Target, dihydrodipicolinate reductase from Alphaproteobacteria (possibly a single domain of it): MMKLNTVIMTAITVACLGMSTAFADVYMTGKEVAALVVGNTIEGQYRECTIGRKDFSEFFDEDGTVRGRERECRMTGNWTTYGGSWKVEDGKFCVYLGSDRTSGCFDYQVDEDGTLRRFNEEGAMDLMFKIYDGNPNNL

Starting minibinder: LPNILKGDLTPEQIERYREIVIDSELSADDKPQAFVVLHKLEHEGPASASPGQLRNLAEIIDLAERLMQ

In silico complex, binder last:
Amino acid sequence: MMKLNTVIMTAITVACLGMSTAFADVYMTGKEVAALVVGNTIEGQYRECTIGRKDFSEFFDEDGTVRGRERECRMTGNWTTYGGSWKVEDGKFCVYLGSDRTSGCFDYQVDEDGTLRRFNEEGAMDLMFKIYDGNPNNL
Amino acid sequence: LPNILKGDLTPEQIERYREIVIDSELSADDKPQAFVVLHKLEHEGPASASPGQLRNLAEIIDLAERLMQ
Repeated sequence: MMKLNTVIMTAITVACLGMSTAFADVYMTGKEVAALVVGNTIEGQYRECTIGRKDFSEFFDEDGTVRGRERECRMTGNWTTYGGSWKVEDGKFCVYLGSDRTSGCFDYQVDEDGTLRRFNEEGAMDLMFKIYDGNPNNL
Repeated sequence: LPNILKGDLTPEQIERYREIVIDSELSADDKPQAFVVLHKLEHEGPASASPGQLRNLAEIIDLAERLMQ
């Protein structure tokens, strides 16, 4: 009997779509995002390791630069480093890490547990991260 | 602060507290919590924040102001 699976799939789909549309009026200002990340380090929320996922950390310097490191999740060994820039423009926080990485201006929300969520131009969440004081990874 | 504990802030007061948090040397753990409560008060009104959230905001603002001295 296949009846049980159909109901579960429908409920899951509706819940996911509802989250992406509810946050337009409660986005942080670009200045608020800068106040959180500049001088500090972001680290992605660790999730289950799947193909293509990376561990990453990014330090946002007061001089407008970003220094990052990444490697395939669950791997040990050397990090790949990268750099870029940030700015506040038109009330949004913008990050430019190169053509093959994040580039653009985004909307952000913060959860009560201090987790930040980033949303792309389509309103989809494309990043979750936490903030750590300073430059603990010496990037 | 007594107005923070009741959540009865004017838009001008909310903006002033936002700027205090933005400009402060508060830790990465405190700023997000303050912004969450300020956004609730600004967009959803005083009933949207719990008494604990309001107390937490008041403590964070007090700390921010002390650090600026």

Every structure and outcome here is computed, with modelled complexes judged at their interface, and nothing is measured.

## Trial 1: R18H and Q53K

With R18H and Q53K, the binder is predicted to bind far worse than the starting design. Binder Arg18 forms a salt bridge with target Glu32, and binder Gln53 hydrogen-bonds to target Glu112. The variant cannot be placed reliably on the target. A shorter, mostly neutral histidine would struggle to replace the salt bridge, though either swap could be responsible.

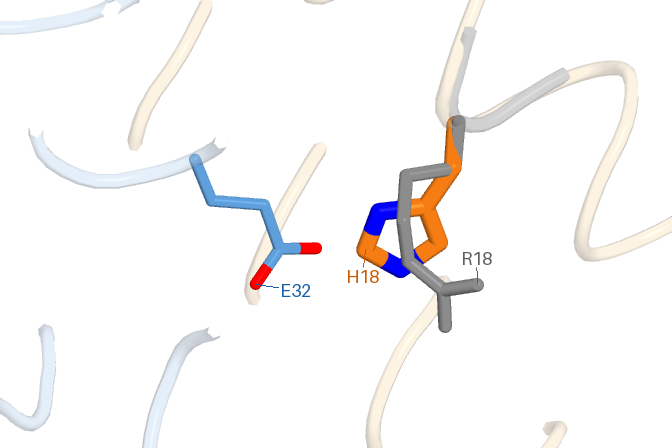
R18H beside target Glu32, with the variant overlaid on the earlier pose, the old side chain gray, the new one orange and target residues blue. The close-ups each come from a single predicted structure, whose polar contacts are dashed; a bond that most other predictions lack is treated as absent in the text.

## Trial 2: K31Q and H39V

K31Q and H39V together are expected to hurt badly. Binder Lys31 hydrogen-bonds to the backbone of target Ala35 and leans on Leu36, while binder His39 lies against target Val26 and Met28 and hydrogen-bonds to Glu32. No trustworthy complex emerges. Valine cannot make the histidine's hydrogen bond and glutamine lacks lysine's charge, so both are suspects.

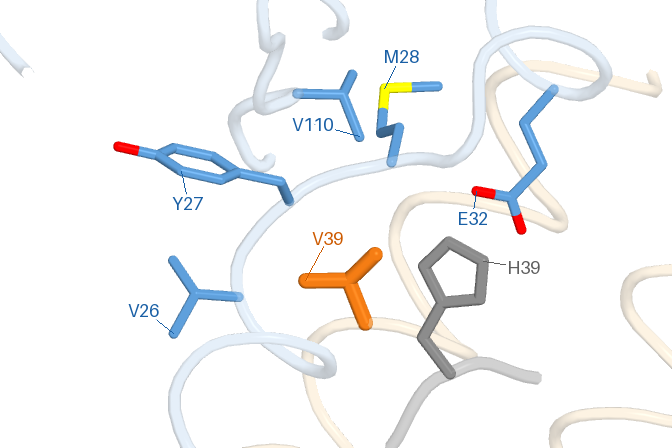
H39V among target Val26, Tyr27, Met28, Glu32 and Val110.

## Trial 3: K31F

K31F alone is predicted to diminish binding sharply, leaving the binder's position uncertain. This site on the binder's third helix faces target Ala35 and Leu36. Although those neighbours are hydrophobic, a rigid ring probably fits poorly where a slim, flexible chain lies, and it cannot hydrogen-bond to the backbone. The starting design remains the current lead.

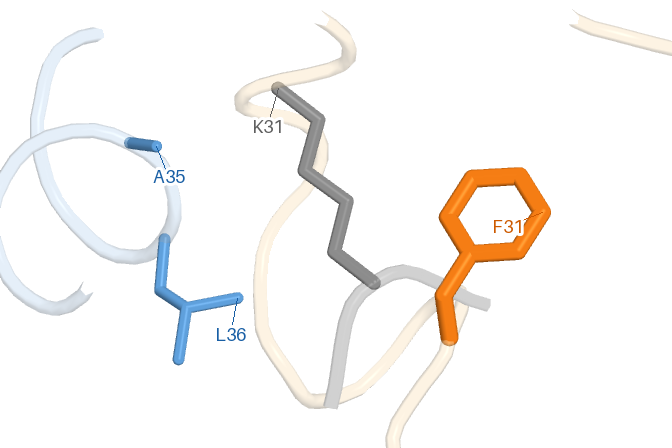
K31F near target Ala35 and Leu36, overlaid on the earlier pose.

## Trial 4: H43Q

H43Q performs about the same as the current lead in silico. Binder His43 has no consistent partner, whereas glutamine reaches target Val26. Binder Pro32 and Val36 also gain contact with target Gly114 and Asp111, respectively, but binder Lys40 loses its salt bridge to target Glu112. The gains and the loss may cancel, and the swap is not kept.

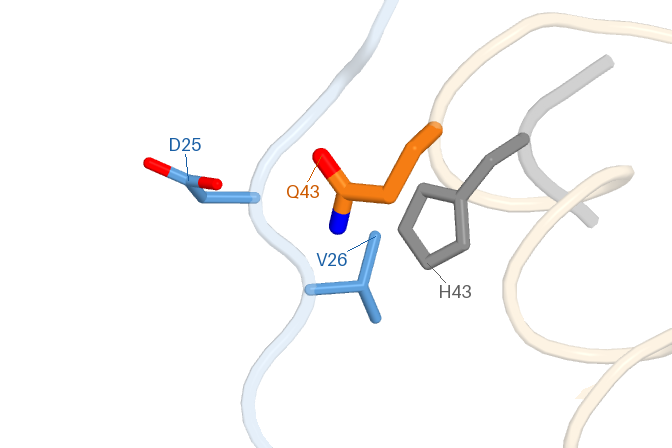
H43Q beside target Asp25 and Val26.

## Trial 5: K31M and P32L

The pair K31M and P32L is predicted to boost binding. Binder Met31 rests against target Ala35 and Leu36, without lysine's hydrogen bond. Binder Pro32 touches only target Leu36, but leucine extends to Val110 and Leu116 as well.

Fuller coverage of this hydrophobic patch plausibly outweighs what is lost: binder Ala28 releases target Ile131 and Asp133, and binder His39 leaves target Met28. This trial alone cannot divide the credit. Both swaps enter the current lead.

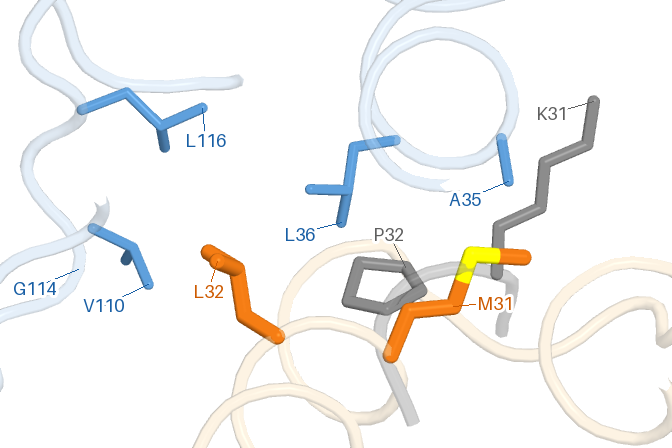
P32L and K31M with target Ala35, Leu36, Val110, Gly114 and Leu116.

## Trial 6: F35Y

F35Y underperforms the current lead by a wide margin in silico. Binder Phe35, on the third helix, nestles against target Met28, Glu32 and Leu36, and with tyrosine there the model finds no dependable arrangement. The only addition is a hydroxyl, which suggests that the site has no room for it or cannot satisfy a buried polar group.

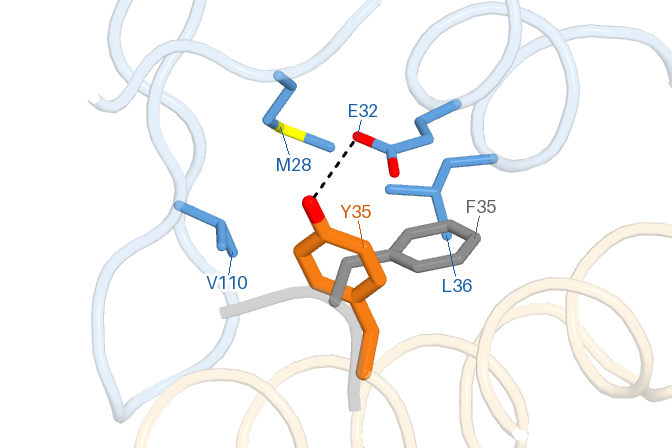
F35Y among target Met28, Glu32, Leu36 and Val110.

## Trial 7: I22L and V36I

The binder carrying I22L and V36I is predicted to bind worse. On its second helix, Ile22 touches target Lys31, Glu32 and Ala35, and leucine gives up Ala35. Binder Ile36 keeps valine's contact with target Val110 and adds Glu112, while binder His39 loses its close fit against target Glu32. Both swaps are conservative, so exact shape seems to matter, though the cost cannot be assigned to either.

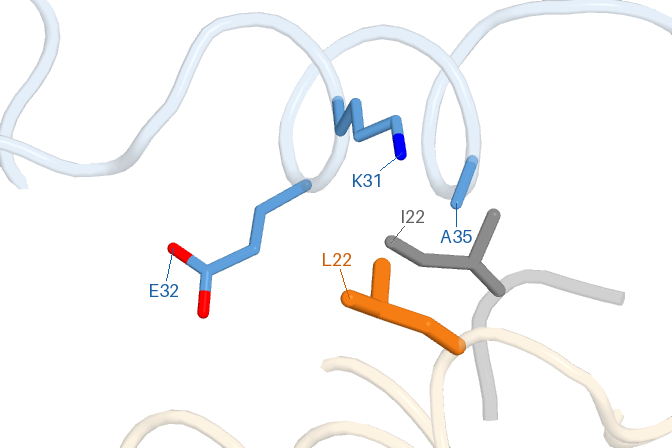
I22L facing target Lys31, Glu32 and Ala35.

## Trial 8: M31I and F35H

Combining M31I with F35H is expected to hurt severely, and the binding mode becomes unclear. Binder Met31 and Phe35 both cover target Leu36, with the former also meeting Ala35 and the latter Met28 and Glu32. Histidine offers a smaller, more polar ring, and isoleucine branches close to the backbone. Either could disturb this shared surface.

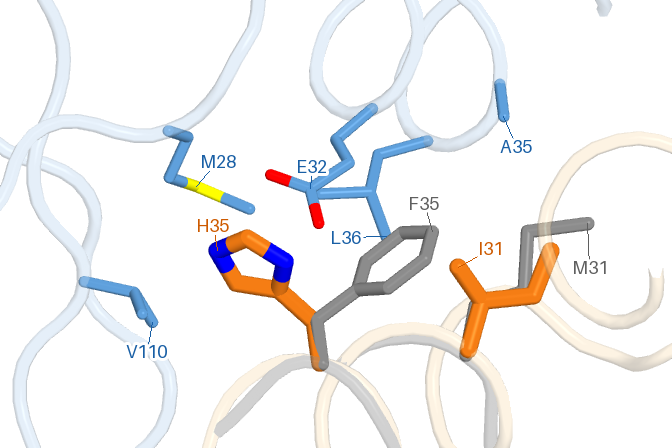
F35H and M31I overlaid on the earlier pose, with target Met28, Glu32, Ala35, Leu36 and Val110.

## Trial 9: M31K

M31K, which restores the original lysine, outperforms the current lead in silico and is carried forward. Binder Lys31 keeps methionine's contact with target Ala35 but drops Leu36, and binder Phe35 now reaches target Ala35 too. Lysine may suit a partly exposed site and let the ring settle better.

The design now differs from the start only by P32L, so the leucine is what earns the predicted gain over the starting design.

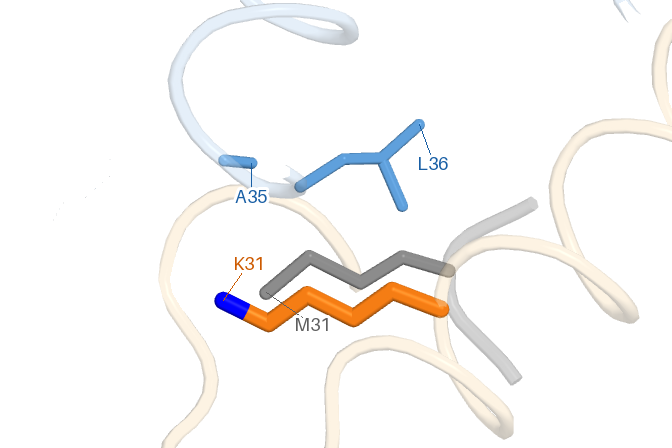
M31K next to target Ala35 and Leu36.

## Trial 10: R18E and V36M

R18E with V36M is predicted to diminish binding greatly. Binder Glu18 puts a negative charge beside target Glu32, where arginine makes a salt bridge. Binder Met36 retains target Val110 and adds Phe23. The binder also shifts, separating its Ile22 from target Glu32 and its Lys40 from target Glu112. Charge repulsion is the likeliest cause, although the methionine may contribute.

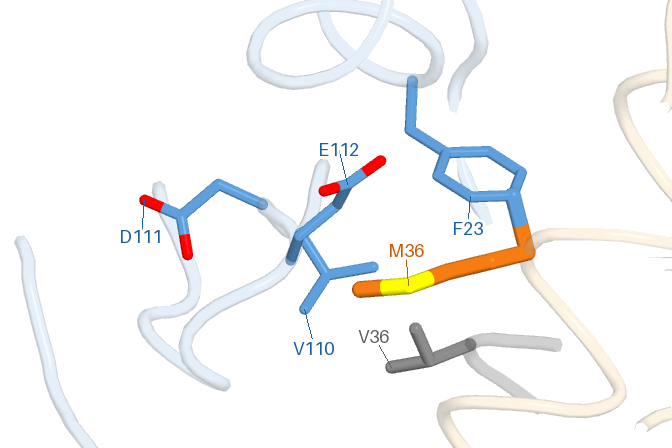
V36M with target Phe23, Val110, Asp111 and Glu112.

## Trial 11: E19R

After E19R, the design is predicted to bind much worse. Neither glutamate nor arginine at this position on the binder's second helix touches the target consistently. Elsewhere, binder Ile22 loses target Glu32, and binder His43 loses target Val26. The charge reversal may act indirectly, perhaps through nearby target Lys31, but the contacts do not explain so large a drop.

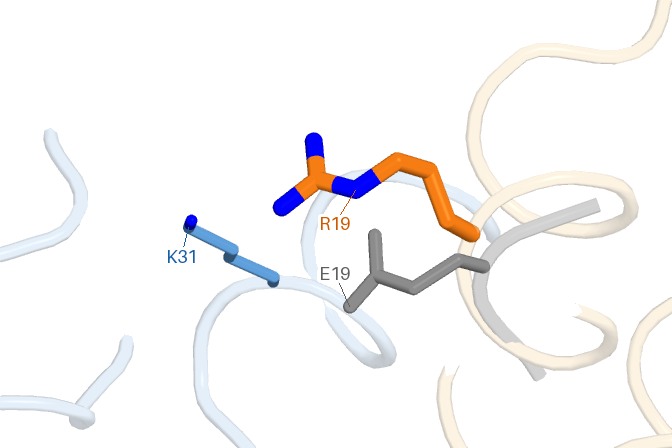
E19R and target Lys31.

## Trial 12: I22D

I22D is expected to hurt a great deal, and it yields no credible placement. Binder Ile22 lies against target Lys31, Glu32 and Ala35. Aspartate removes that hydrophobic surface and brings a negative charge toward Glu32, costs that any attraction to target Lys31 apparently fails to repay.

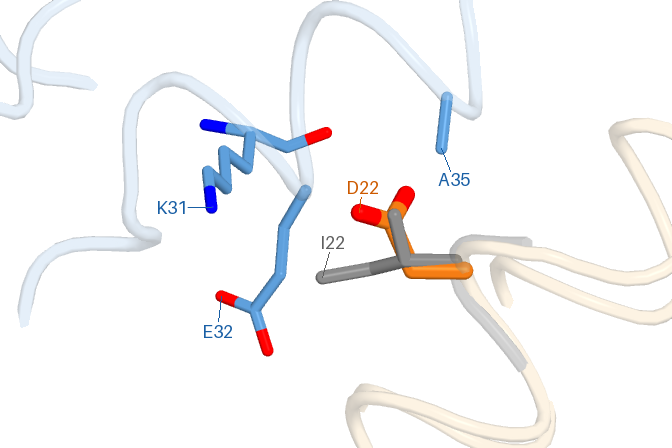
I22D overlaid on the earlier pose, facing target Lys31, Glu32 and Ala35.

## Trial 13: K31R

The swap K31R underperforms in silico. Binder Arg31 keeps lysine's contact with target Ala35 and adds a hydrogen bond to that residue's backbone, so the contacts do not account for the decline. The bulkier guanidinium group may fit less comfortably. Positive charge and a hydrogen bond are evidently not enough here, and lysine stays.

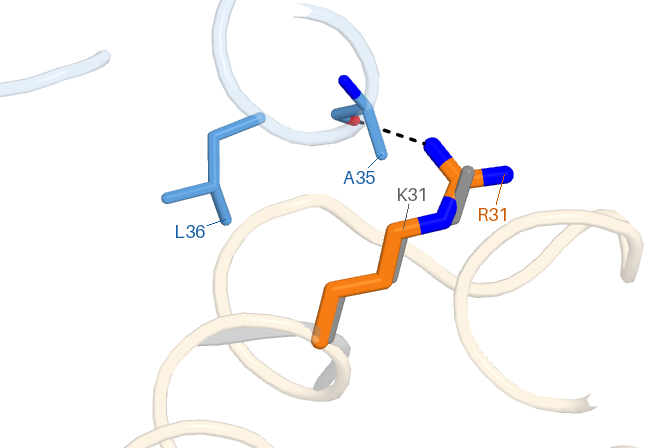
K31R beside target Ala35 and Leu36.

## Trial 14: H43N

H43N is predicted to bind better and becomes the current lead. By this stage binder His43 rests against target Val26, whereas the smaller asparagine only grazes it. No added contact at this position explains the gain. Since glutamine made little difference in an earlier background, the shorter side chain may be what helps the end of the third helix settle.

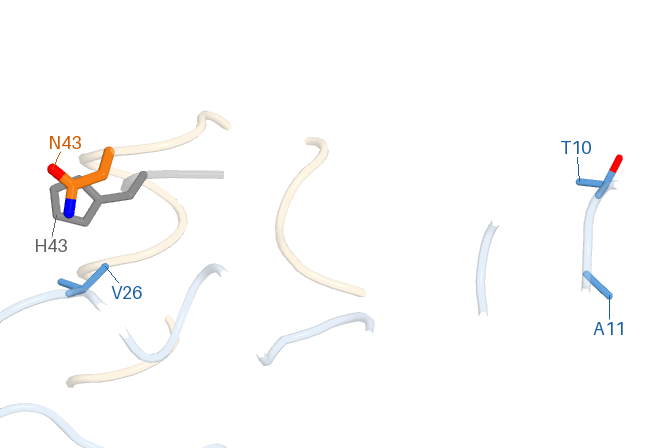
H43N with target Thr10, Ala11 and Val26.

## Trial 15: K31F and K40F

Together, K31F and K40F are predicted to diminish binding steeply, with no well-defined complex. In the current lead, binder Lys31 touches target Ala35 and again hydrogen-bonds to its backbone, while binder Lys40 has no lasting partner. K31F was already very costly alone, so this result says little about an aromatic ring at position 40.

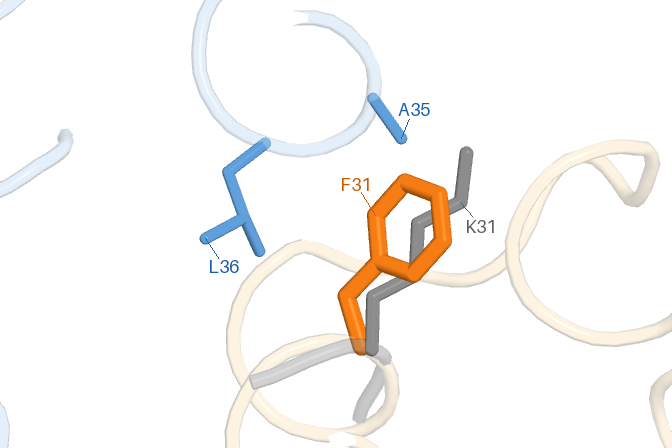
K31F overlaid on the earlier pose, near target Ala35 and Leu36.

## Trial 16: K31I and N43D

The K31I and N43D variant underperforms heavily in silico, and its docking is unresolved. Isoleucine cannot supply binder Lys31's hydrogen bond to target Ala35. Aspartate adds a charge where binder Asn43 skims hydrophobic target Val26. Both variants containing Ile31 fare very poorly, but each carries another swap, so the blame remains uncertain.

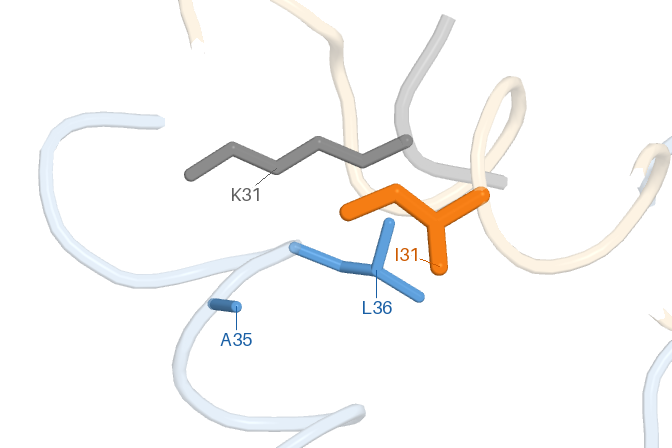
K31I beside target Ala35 and Leu36, overlaid on the earlier pose.

## Trial 17: K40Y and E44Q

K40Y and E44Q are expected to help, and both join the current lead. Where binder Lys40 has no stable contact, tyrosine lies against target Phe23 and Val26 and hydrogen-bonds to the Phe23 backbone. Binder Gln44 keeps glutamate's contact with Phe23 without its charge. Binder His39 gains a hydrogen bond to the backbone of target Tyr27, while binder Ile22 loses target Glu32.

Tyrosine seems well matched to a loop offering both hydrophobic side chains and exposed backbone, but neither swap is tested alone.

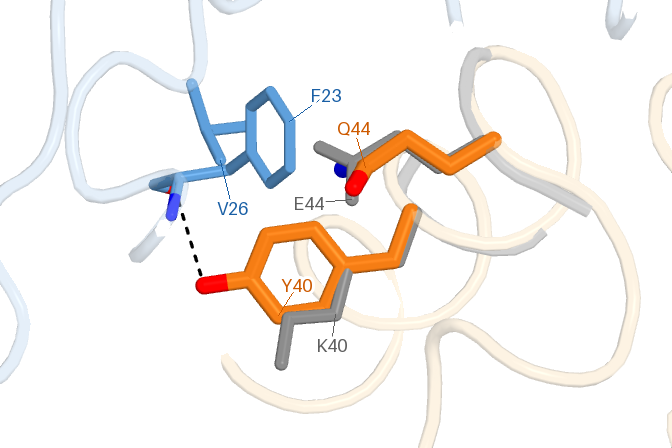
K40Y and E44Q with target Phe23 and Val26, the old binder overlaid on the new pose.

## Trial 18: I22A and F35K

With I22A and F35K, the binder is predicted to bind far worse, and its location on the target is in doubt. Alanine is probably too short to fill binder Ile22's place against target Lys31 and Ala35. Lysine replaces binder Phe35's broad contact with target Met28, Glu32, Ala35 and Leu36 with a thin, charged chain. Either loss could be decisive, and neither swap is kept.

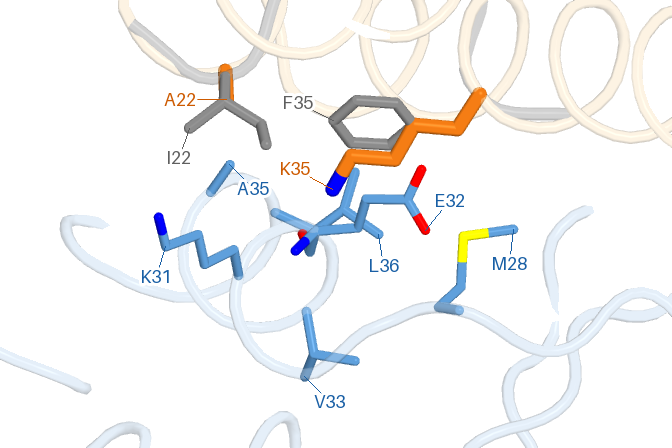
F35K and I22A overlaid on the earlier pose, with target Met28, Lys31, Glu32, Val33, Ala35 and Leu36.

## What the target wants

The best design comes from trial 17 and carries P32L, K40Y, H43N and E44Q. It is predicted to bind far better than the start, with a confidently modelled interface.

Final sequence: LPNILKGDLTPEQIERYREIVIDSELSADDKLQAFVVLHYLENQGPASASPGQLRNLAEIIDLAERLMQ

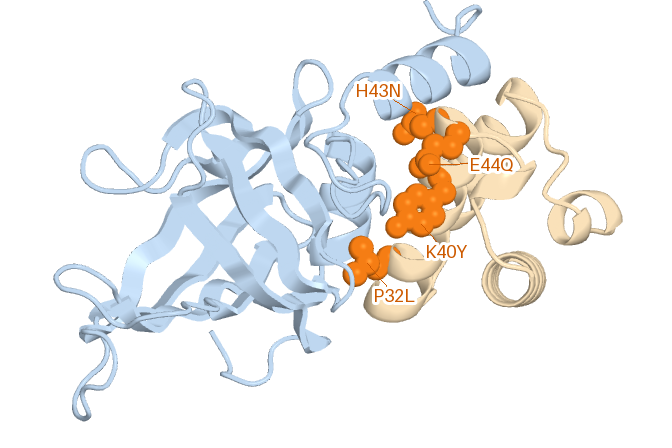
The final complex, with the target pale blue, the binder pale orange and side chains that differ from the start as orange spheres.

The predictions favor a closely fitted hydrophobic core. Binder Leu32 covers target Met28, Leu36, Val110 and Gly114, while binder Phe35 spans target Met28, Glu32, Ala35 and Leu36. Binder Ile22 supports this core against target Lys31 and Ala35.

Around the core, they favor specific polar partners. Target Glu32 takes a salt bridge from binder Arg18 and a hydrogen bond from binder His39, which also bonds to the target's Tyr27 backbone. Binder Lys31 reaches the backbone of target Ala35 and does better than methionine, arginine or phenylalanine. Along the target's Phe23 to Val26 loop, the preferred binder combination is aromatic Tyr40 with neutral amides at 43 and 44.

The clearest things to avoid in the binder, each tested alone, are phenylalanine at 31, tyrosine at 35, aspartate at 22 and arginine at 19. Replacing Arg18 or His39 also looks risky, although that evidence comes only from paired swaps.